# Substitutions in a minibinder against an Actinoplanes OmpR/PhoB-type domain

Target, an OmpR/PhoB-type domain-containing protein from Actinoplanes: MPNVVIMSRYRVLGPVRITGKPAAPCPPKARELLALLVLNANRPVPYSAITCELWAGDPPPSARANVRTYAAGLRQAGARVTATGDGYWLATDPHDVDLVRFRAAVARGRALRDAGDRMAAVATFRAAAAMWRGQALGDIPVGMLLRPWQAALDRERVILTEELAALLDRAPLVLS

Starting design, a 78-residue minibinder: NGTAKQALQAFKSLLEYLKNQFRYPGFGTEDFKEWIEVLKEWLKKKGFTDRQIEERTEAVERWLEYQENADKREERRQ

In silico complex, binder last:
């Protein structure tokens, strides 16, 4: 059986990207929309939330047309973006999102730690930490809704770092 | 008046969206407090006065306070 190294299709733990497509086709506003949809994968995001994020309380008269254009560009880039009656949503296998993989890895590491398998927990936490490529959402202008998400994601990274450090401190290290 | 009705409907939709984000992994009451400020800023940009903003957000602030008290009760049981 081939050993497949699965790369997350949607990446938000760093620069916002769709894996396997050139980064250039998506302007910053389209990537900002992508981040909002990815953080809410498989759930509708209402139009009011999209316009609040992209333009705060001052959307242009063409806001709906602009969002359609951004969604079309994201589809061209390979995102499964679906229009609804009052918004958009991204259809994806949850494992195609780096954040979902990260949270699953952290949960696995905590379970291994609680079961007493310290070495496996450390390895799992290190793999989770390696999913980060910089500040969450680091290459887009985060708006009013994404700012608290960015902060919360960065806190998850800090918490992991602290839990990993605590595991490394619990047993003697053979460093000398 | 139609514009005011549209703004109020958008506010309701945005508020429901924000409430649905509450208690997602890594997202808690401090993050939601920041979103209350987002709601206030959004209403200000829509032309609402400070008084109108307070009226619209007061129930949300009380709802959040209730959620914070529930969190403290749950923490004590654990």
């Amino acid at each position: 059986m081939p050993n497949v190294v699965i790369m997350s299709r949607y990446r938000v733990l760093g620069p916002v990207r769709i894996t396997g497509k050139p980064a250039a086709p998506c302007p910053p506003k389209a990537r900002e929309l992508l981040a909002l949809l990815v953080l809410n994968a498989n759930r509708p995001v209402p139009y009011s939330a999209i316009t609040c994020e992209l333009w705060a309380g001052d959307p242009p008269p063409s806001a709906r047309a602009n969002v359609r254009t951004y969604a079309a560009g994201l589809r061209q880039a390979g995102a499964r973006v679906t229009a609804t009656g009052d918004g958009y949503w991204l259809a994806t296998d949850p494992h195609d999102v780096d954040l979902v993989r990260f949270r699953a890895a952290v949960a696995r590491g905590r379970a291994l730690r609680d079961a007493g398998d310290r070495m496996a927990a450390v390895a799992t936490f290190r793999a989770a930490a390696a999913m980060w490529r910089g500040q969450a959402l680091g290459d887009i202008p985060v708006g009013m809704l994404l700012r608290p998400w960015q902060a919360a994601l960065d806190r998850e990274r800090v918490i992991l770092t602290e839990e990993l450090a605590a595991l490394l401190d619990r047993a003697p290290l053979v460093l000398s | 008046n139609g514009t005011a009705k549209q703004a109020l409907q958008a506010f309701k939709s945005l508020l429901e969206y924000l409430k649905n984000q509450f208690r997602y992994p890594g997202f808690g009451t401090e993050d939601f407090k920041e979103w209350i400020e987002v709601l206030k800023e959004w209403l200000k940009k829509k032309g609402f006065t400070d008084r109108q903003i307070e009226e619209r957000t007061e129930a949300v602030e009380r709802w959040l306070e209730y959620q914070e008290n529930a969190d403290k009760r749950e923490e004590r049981r654990q």

The binder's first helix lies against target Asn40, Arg43, Pro46, Ser48 and Ala49. The following loop and second helix cover target Met144, Leu145, Pro148 and Trp149, with Arg103 and Arg155 nearby, and the helix continues toward target Cys52 and Gly57. All structures and outcomes here are computed, not measured.

## Trial 1

The pair p.Leu14Phe + p.Lys46Asn comes out behind the starting design in the prediction. Binder Leu14 rests against target Ala49, Cys52 and Leu145, while Lys46 only grazes the target's Gly57 loop. A phenyl ring may crowd the leucine's spot, but the variant has no reliable pose and either substitution could be responsible.

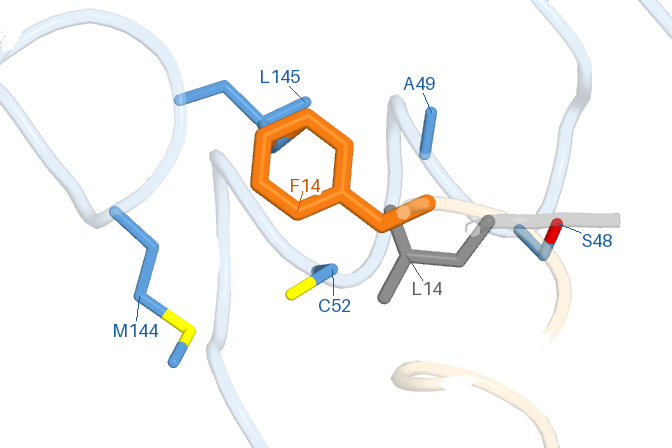
The p.Leu14Phe substitution near target Ala49, Cys52 and Leu145, with the old side chain gray, the new one orange and target residues blue. These views use one predicted model apiece and draw its polar contacts as dashes; the description keeps to bonds found in a majority of the models.

## Trial 2

Combining p.Gln21Met + p.Lys45Glu is predicted to be harmful. Methionine cannot reproduce the hydrogen bond from binder Gln21 to target Asn40, and glutamate reverses the charge of a side chain lying against target Ala56 and Gly57. Both could matter, though the modelled complex is too uncertain to tell.

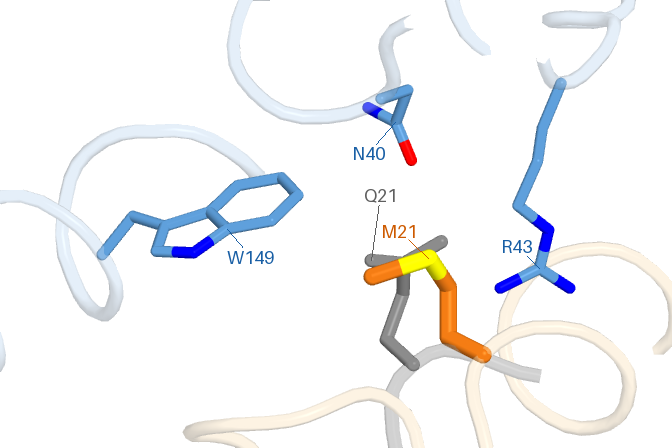
The p.Gln21Met substitution beside target Asn40, Arg43 and Trp149.

## Trial 3

With p.Ala10Leu + p.Lys46Val, the design scores below the running best, still the starting sequence. Binder Ala10 just brushes target Ser48, and Lys46 is similarly peripheral. These light contacts do not explain the loss, and no dependable pose shows where the new hydrophobic side chains go.

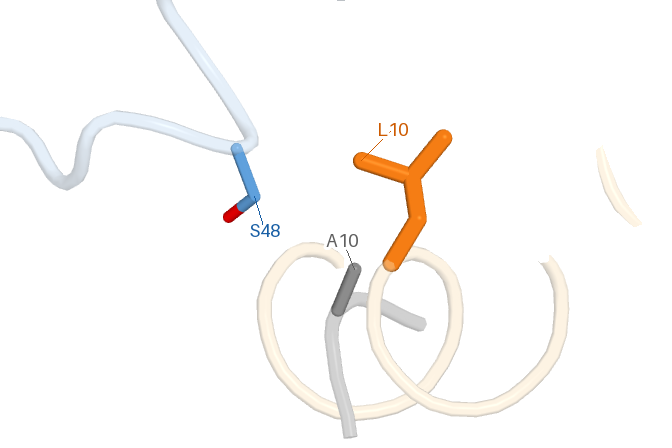
The p.Ala10Leu substitution next to target Ser48.

## Trial 4

The pair p.Pro25Asn + p.Asp31Glu is predicted to boost binding and becomes the running best. In the binder's loop, Pro25 hydrogen-bonds to target Arg103 through its backbone. Asn25 instead bonds to target Asn40 and lies against Trp149. Binder Glu31 keeps the salt bridge to target Arg155 with a longer reach.

The gain comes despite lost contacts, including the bond from binder Trp35 to the backbone of target Leu145. The new amide plausibly helps, but neither substitution is tested alone.

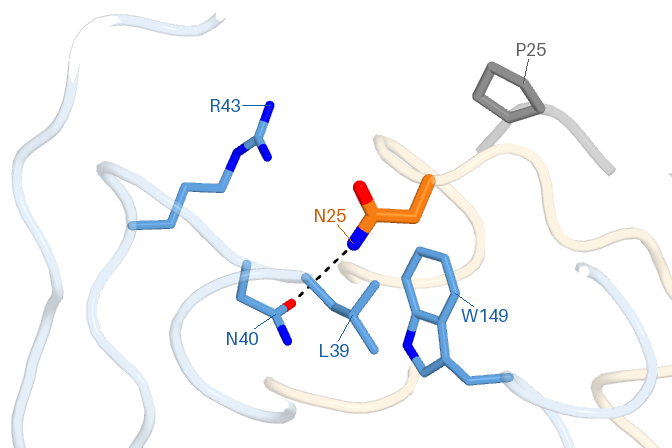
The p.Pro25Asn substitution among target Leu39, Asn40, Arg43 and Trp149, with the old binder laid onto the new pose.

## Trial 5

On its own, p.Asn25Leu is expected to reduce affinity. Leucine settles against target Leu39 and Trp149, and its backbone bonds to target Arg103, but the hydrogen bond to target Asn40 disappears. Binder Trp42 also leaves target Cys52. Hydrophobic contact here apparently does not repay the loss of the amide.

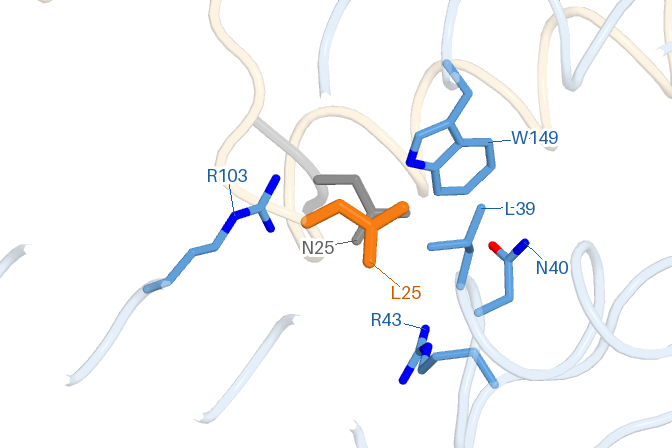
The p.Asn25Leu substitution near target Leu39, Asn40, Arg103 and Trp149.

## Trial 6

The combination p.Ser13Tyr + p.Lys46Phe comes out far behind in the prediction. Binder Ser13 sits against target Pro46, where a tyrosine may not fit, and phenylalanine removes the positive charge near target Gly57. With no trustworthy pose, the cause stays open.

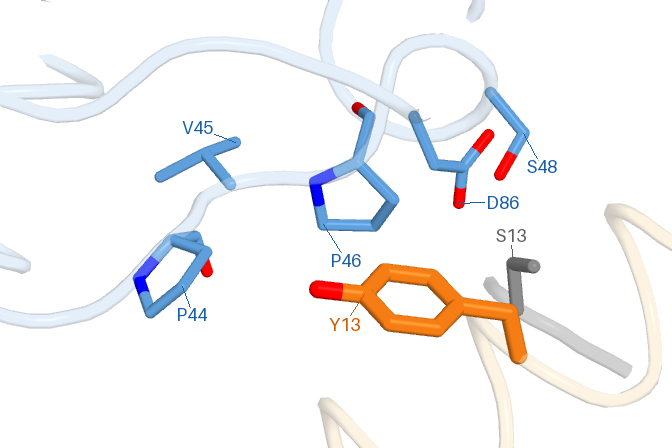
The p.Ser13Tyr substitution near target Pro46, Ser48 and Asp86, with the variant laid onto the earlier design's pose.

## Trial 7

Together, p.Tyr17Leu + p.Asn25Leu score far below the running best. Binder Tyr17 spreads across target Asn40, Val45, Pro46, Ala49 and Leu145, and like Asn25 it hydrogen-bonds to Asn40. Leucine can make neither bond. The drop exceeds that of p.Asn25Leu alone, suggesting that replacing Tyr17 adds a cost, although the variant's placement is unresolved.

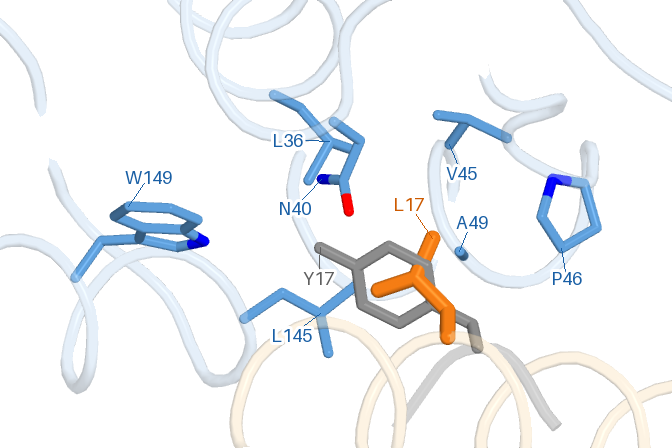
The p.Tyr17Leu substitution among target Asn40, Val45, Pro46, Ala49 and Leu145.

## Trial 8

The substitution p.Asn25Asp is predicted to diminish binding. Aspartate loses the bond to target Asn40 and only skims target Arg103 and Trp149, forming no salt bridge. Binder Tyr17 also loses its packing against Asn40. Since aspartate has asparagine's shape, this and the leucine result suggest that the neutral amide, which both donates and accepts hydrogen bonds, is what suits the spot.

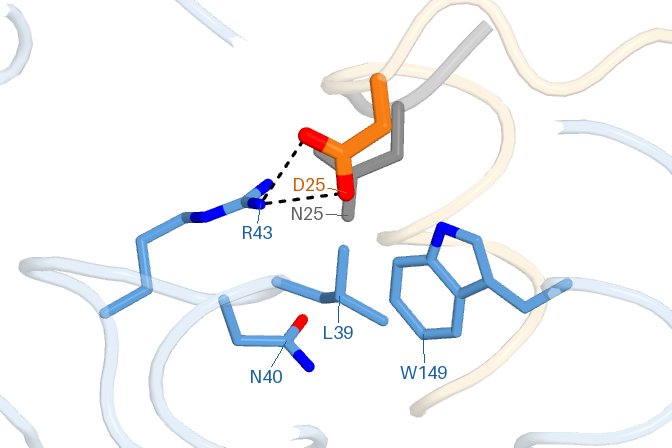
The p.Asn25Asp substitution beside target Leu39, Asn40, Arg43 and Trp149.

## Trial 9

The pair p.Tyr17Phe + p.Leu18Asn is expected to reduce affinity sharply. Without the hydroxyl, binder Phe17 cannot hydrogen-bond to target Asn40, and its contacts shrink to Asn40 and Val45. Binder Leu18 lightly touches target Leu145, whereas Asn18 grazes target Trp149. Binder Leu14 and Trp42 lose packing too. Asparagine, polar and a poor helix former, may unsettle the first helix, but this trial cannot separate the two substitutions.

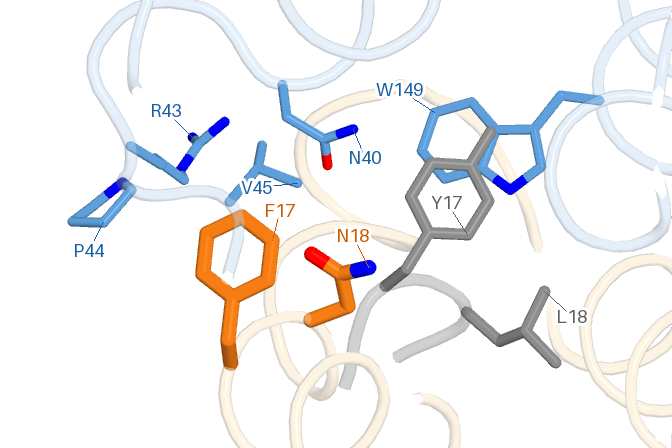
The p.Tyr17Phe + p.Leu18Asn substitutions near target Asn40, Val45 and Trp149, with the old binder laid onto the new pose.

## Trial 10

Alone, p.Phe27Gln scores below the running best. Phe27, in the binder's loop, covers target Trp149 and Ala152, while glutamine makes only glancing contact with target Arg103 and Trp149. Binder Trp35 regains its bond to the target's Leu145 backbone, but binder Asn25 loses its bond to target Asn40. A polar side chain seems a poor partner for this hydrophobic patch.

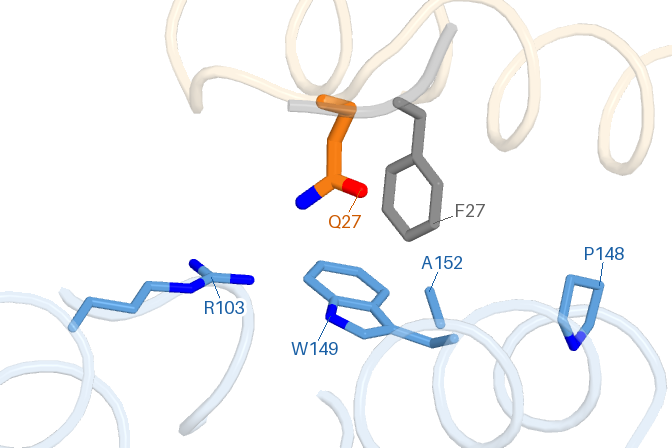
The p.Phe27Gln substitution near target Arg103, Pro148, Trp149 and Ala152.

## Trial 11

The substitution p.Lys46Arg is predicted to be helpful and joins the running best. Lysine grazes target Gly57, and arginine lightly touches target Thr51 and Pro59 as well. Its guanidinium keeps the charge and offers more hydrogen-bond donors, but such faint contacts do not clearly account for the gain.

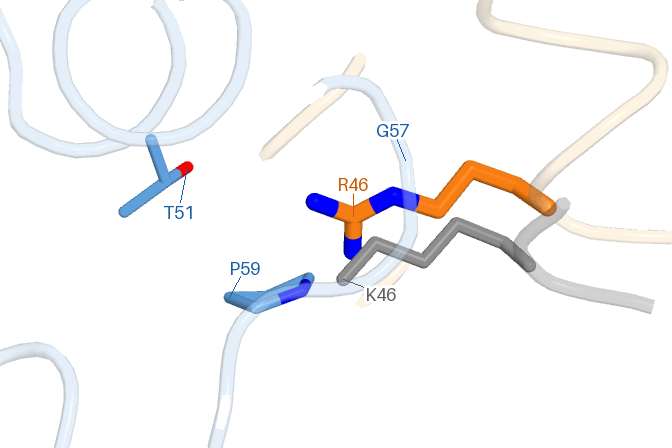
The p.Lys46Arg substitution beside target Thr51, Gly57 and Pro59.

## Trial 12

The combination p.Tyr17Phe + p.Phe27Leu comes out ahead in the prediction, and both are carried forward. Phe17 gives up the hydrogen bond to target Asn40 and contact with Leu145, but still covers Asn40, Val45, Pro46 and Ala49 and now reaches target Leu36. Binder Leu27 stays on target Trp149 while leaving Ala152. Binder Glu31 gains packing against target Pro148 and Ala152, and binder Asn25 adds a backbone bond to target Arg103.

Credit cannot be divided, but the tyrosine hydroxyl appears dispensable here. That makes p.Leu18Asn the likelier problem in trial 9.

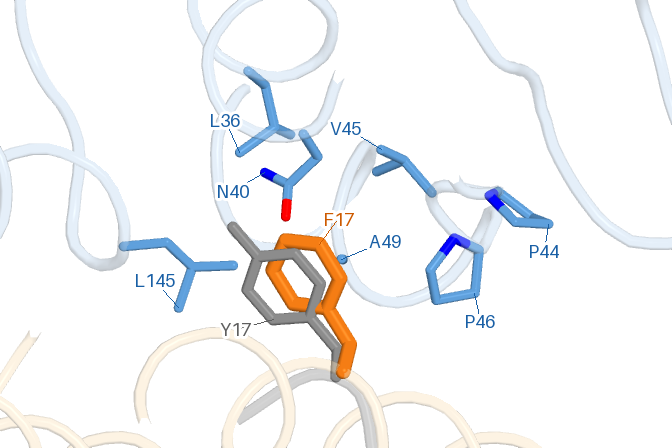
The p.Tyr17Phe substitution among target Leu36, Asn40, Val45, Pro46 and Ala49.

## Trial 13

By itself, p.Glu31Asn is predicted to diminish binding greatly. The shorter, neutral side chain keeps contact with target Pro148 but loses Ala152 and the salt bridge to target Arg155. A new bridge from binder Glu34 to target Arg147 does not compensate. Both aspartate and glutamate pair with Arg155, so the lost negative charge is the likely cause.

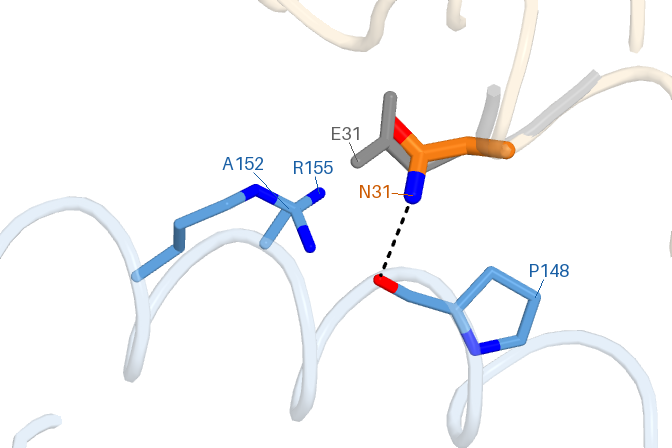
The p.Glu31Asn substitution facing target Pro148, Ala152 and Arg155.

## Trial 14

The pair p.Glu30Lys + p.Arg46Lys is predicted to be harmful. Binder Glu30 has no lasting target contact, but Lys30 brings a positive charge close to target Arg155. In the running best, binder Arg46 now hydrogen-bonds to the backbone of target Gly57, which Lys46 merely grazes. Repulsion and the lost bond may both contribute, the latter in keeping with trial 11.

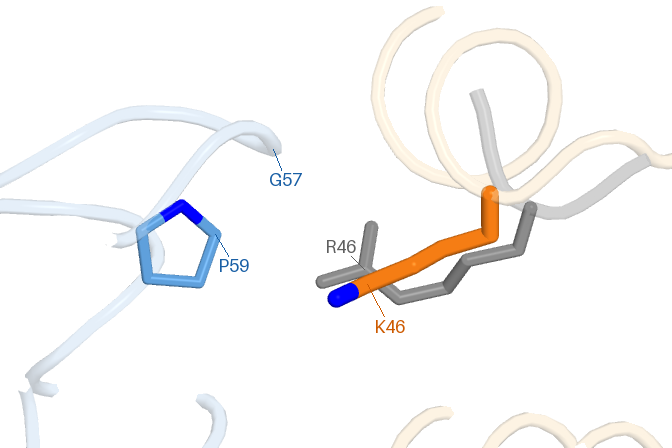
The p.Arg46Lys substitution beside target Gly57 and Pro59.

## Trial 15

With p.Ala10Lys + p.Asp50Lys, the design scores below the running best. Binder Ala10 hydrogen-bonds through its backbone to target Ser48, whereas Lys10 hardly touches it. Position 50, in the binder's third helix, has no steady target contact either way. A long side chain may hinder close approach to Ser48, though the charge reversal could also matter.

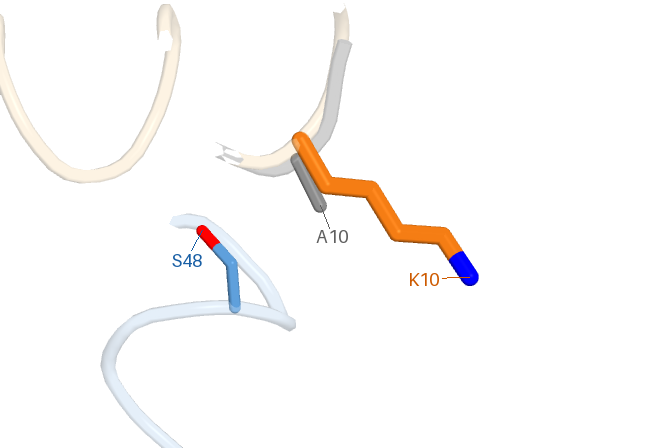
The p.Ala10Lys substitution next to target Ser48.

## The final design

The overall best is the design from trial 12, carrying p.Tyr17Phe + p.Pro25Asn + p.Phe27Leu + p.Asp31Glu + p.Lys46Arg. It comes out far ahead of the start, with a confidently predicted interface.

Final sequence: NGTAKQALQAFKSLLEFLKNQFRYNGLGTEEFKEWIEVLKEWLKKRGFTDRQIEERTEAVERWLEYQENADKREERRQ

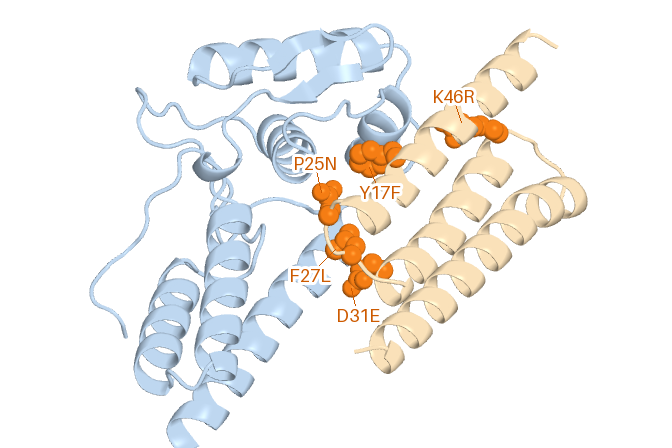
The final complex, with the target pale blue, the binder pale orange and side chains that differ from the start as orange spheres.

## What this target wants from a binder

The clearest predicted preferences are an acid at binder position 31 facing target Arg155, a neutral amide at 25 bonding to target Asn40, and a hydrophobic residue at 27 on target Trp149. Arginine is favored over lysine at 46, beside the target's Gly57 backbone. An aromatic ring at 17 appears to suit the target surface around Val45, Pro46 and Ala49.

The modelled interface also rests on binder Leu14 against target Ser48 and Ala49, and on binder Gln21 bonding to target Asn40 and Trp149. Binder Trp35, Val38 and Trp42, never varied, supply hydrophobic cover for target Leu145, Met144 and Cys52, respectively.

The predictions disfavor asparagine at binder position 31, leucine or aspartate at 25, and glutamine at 27. On weaker evidence from paired substitutions, they also argue against larger side chains at 10, 13 and 14, asparagine at 18, and positive charge near target Arg155.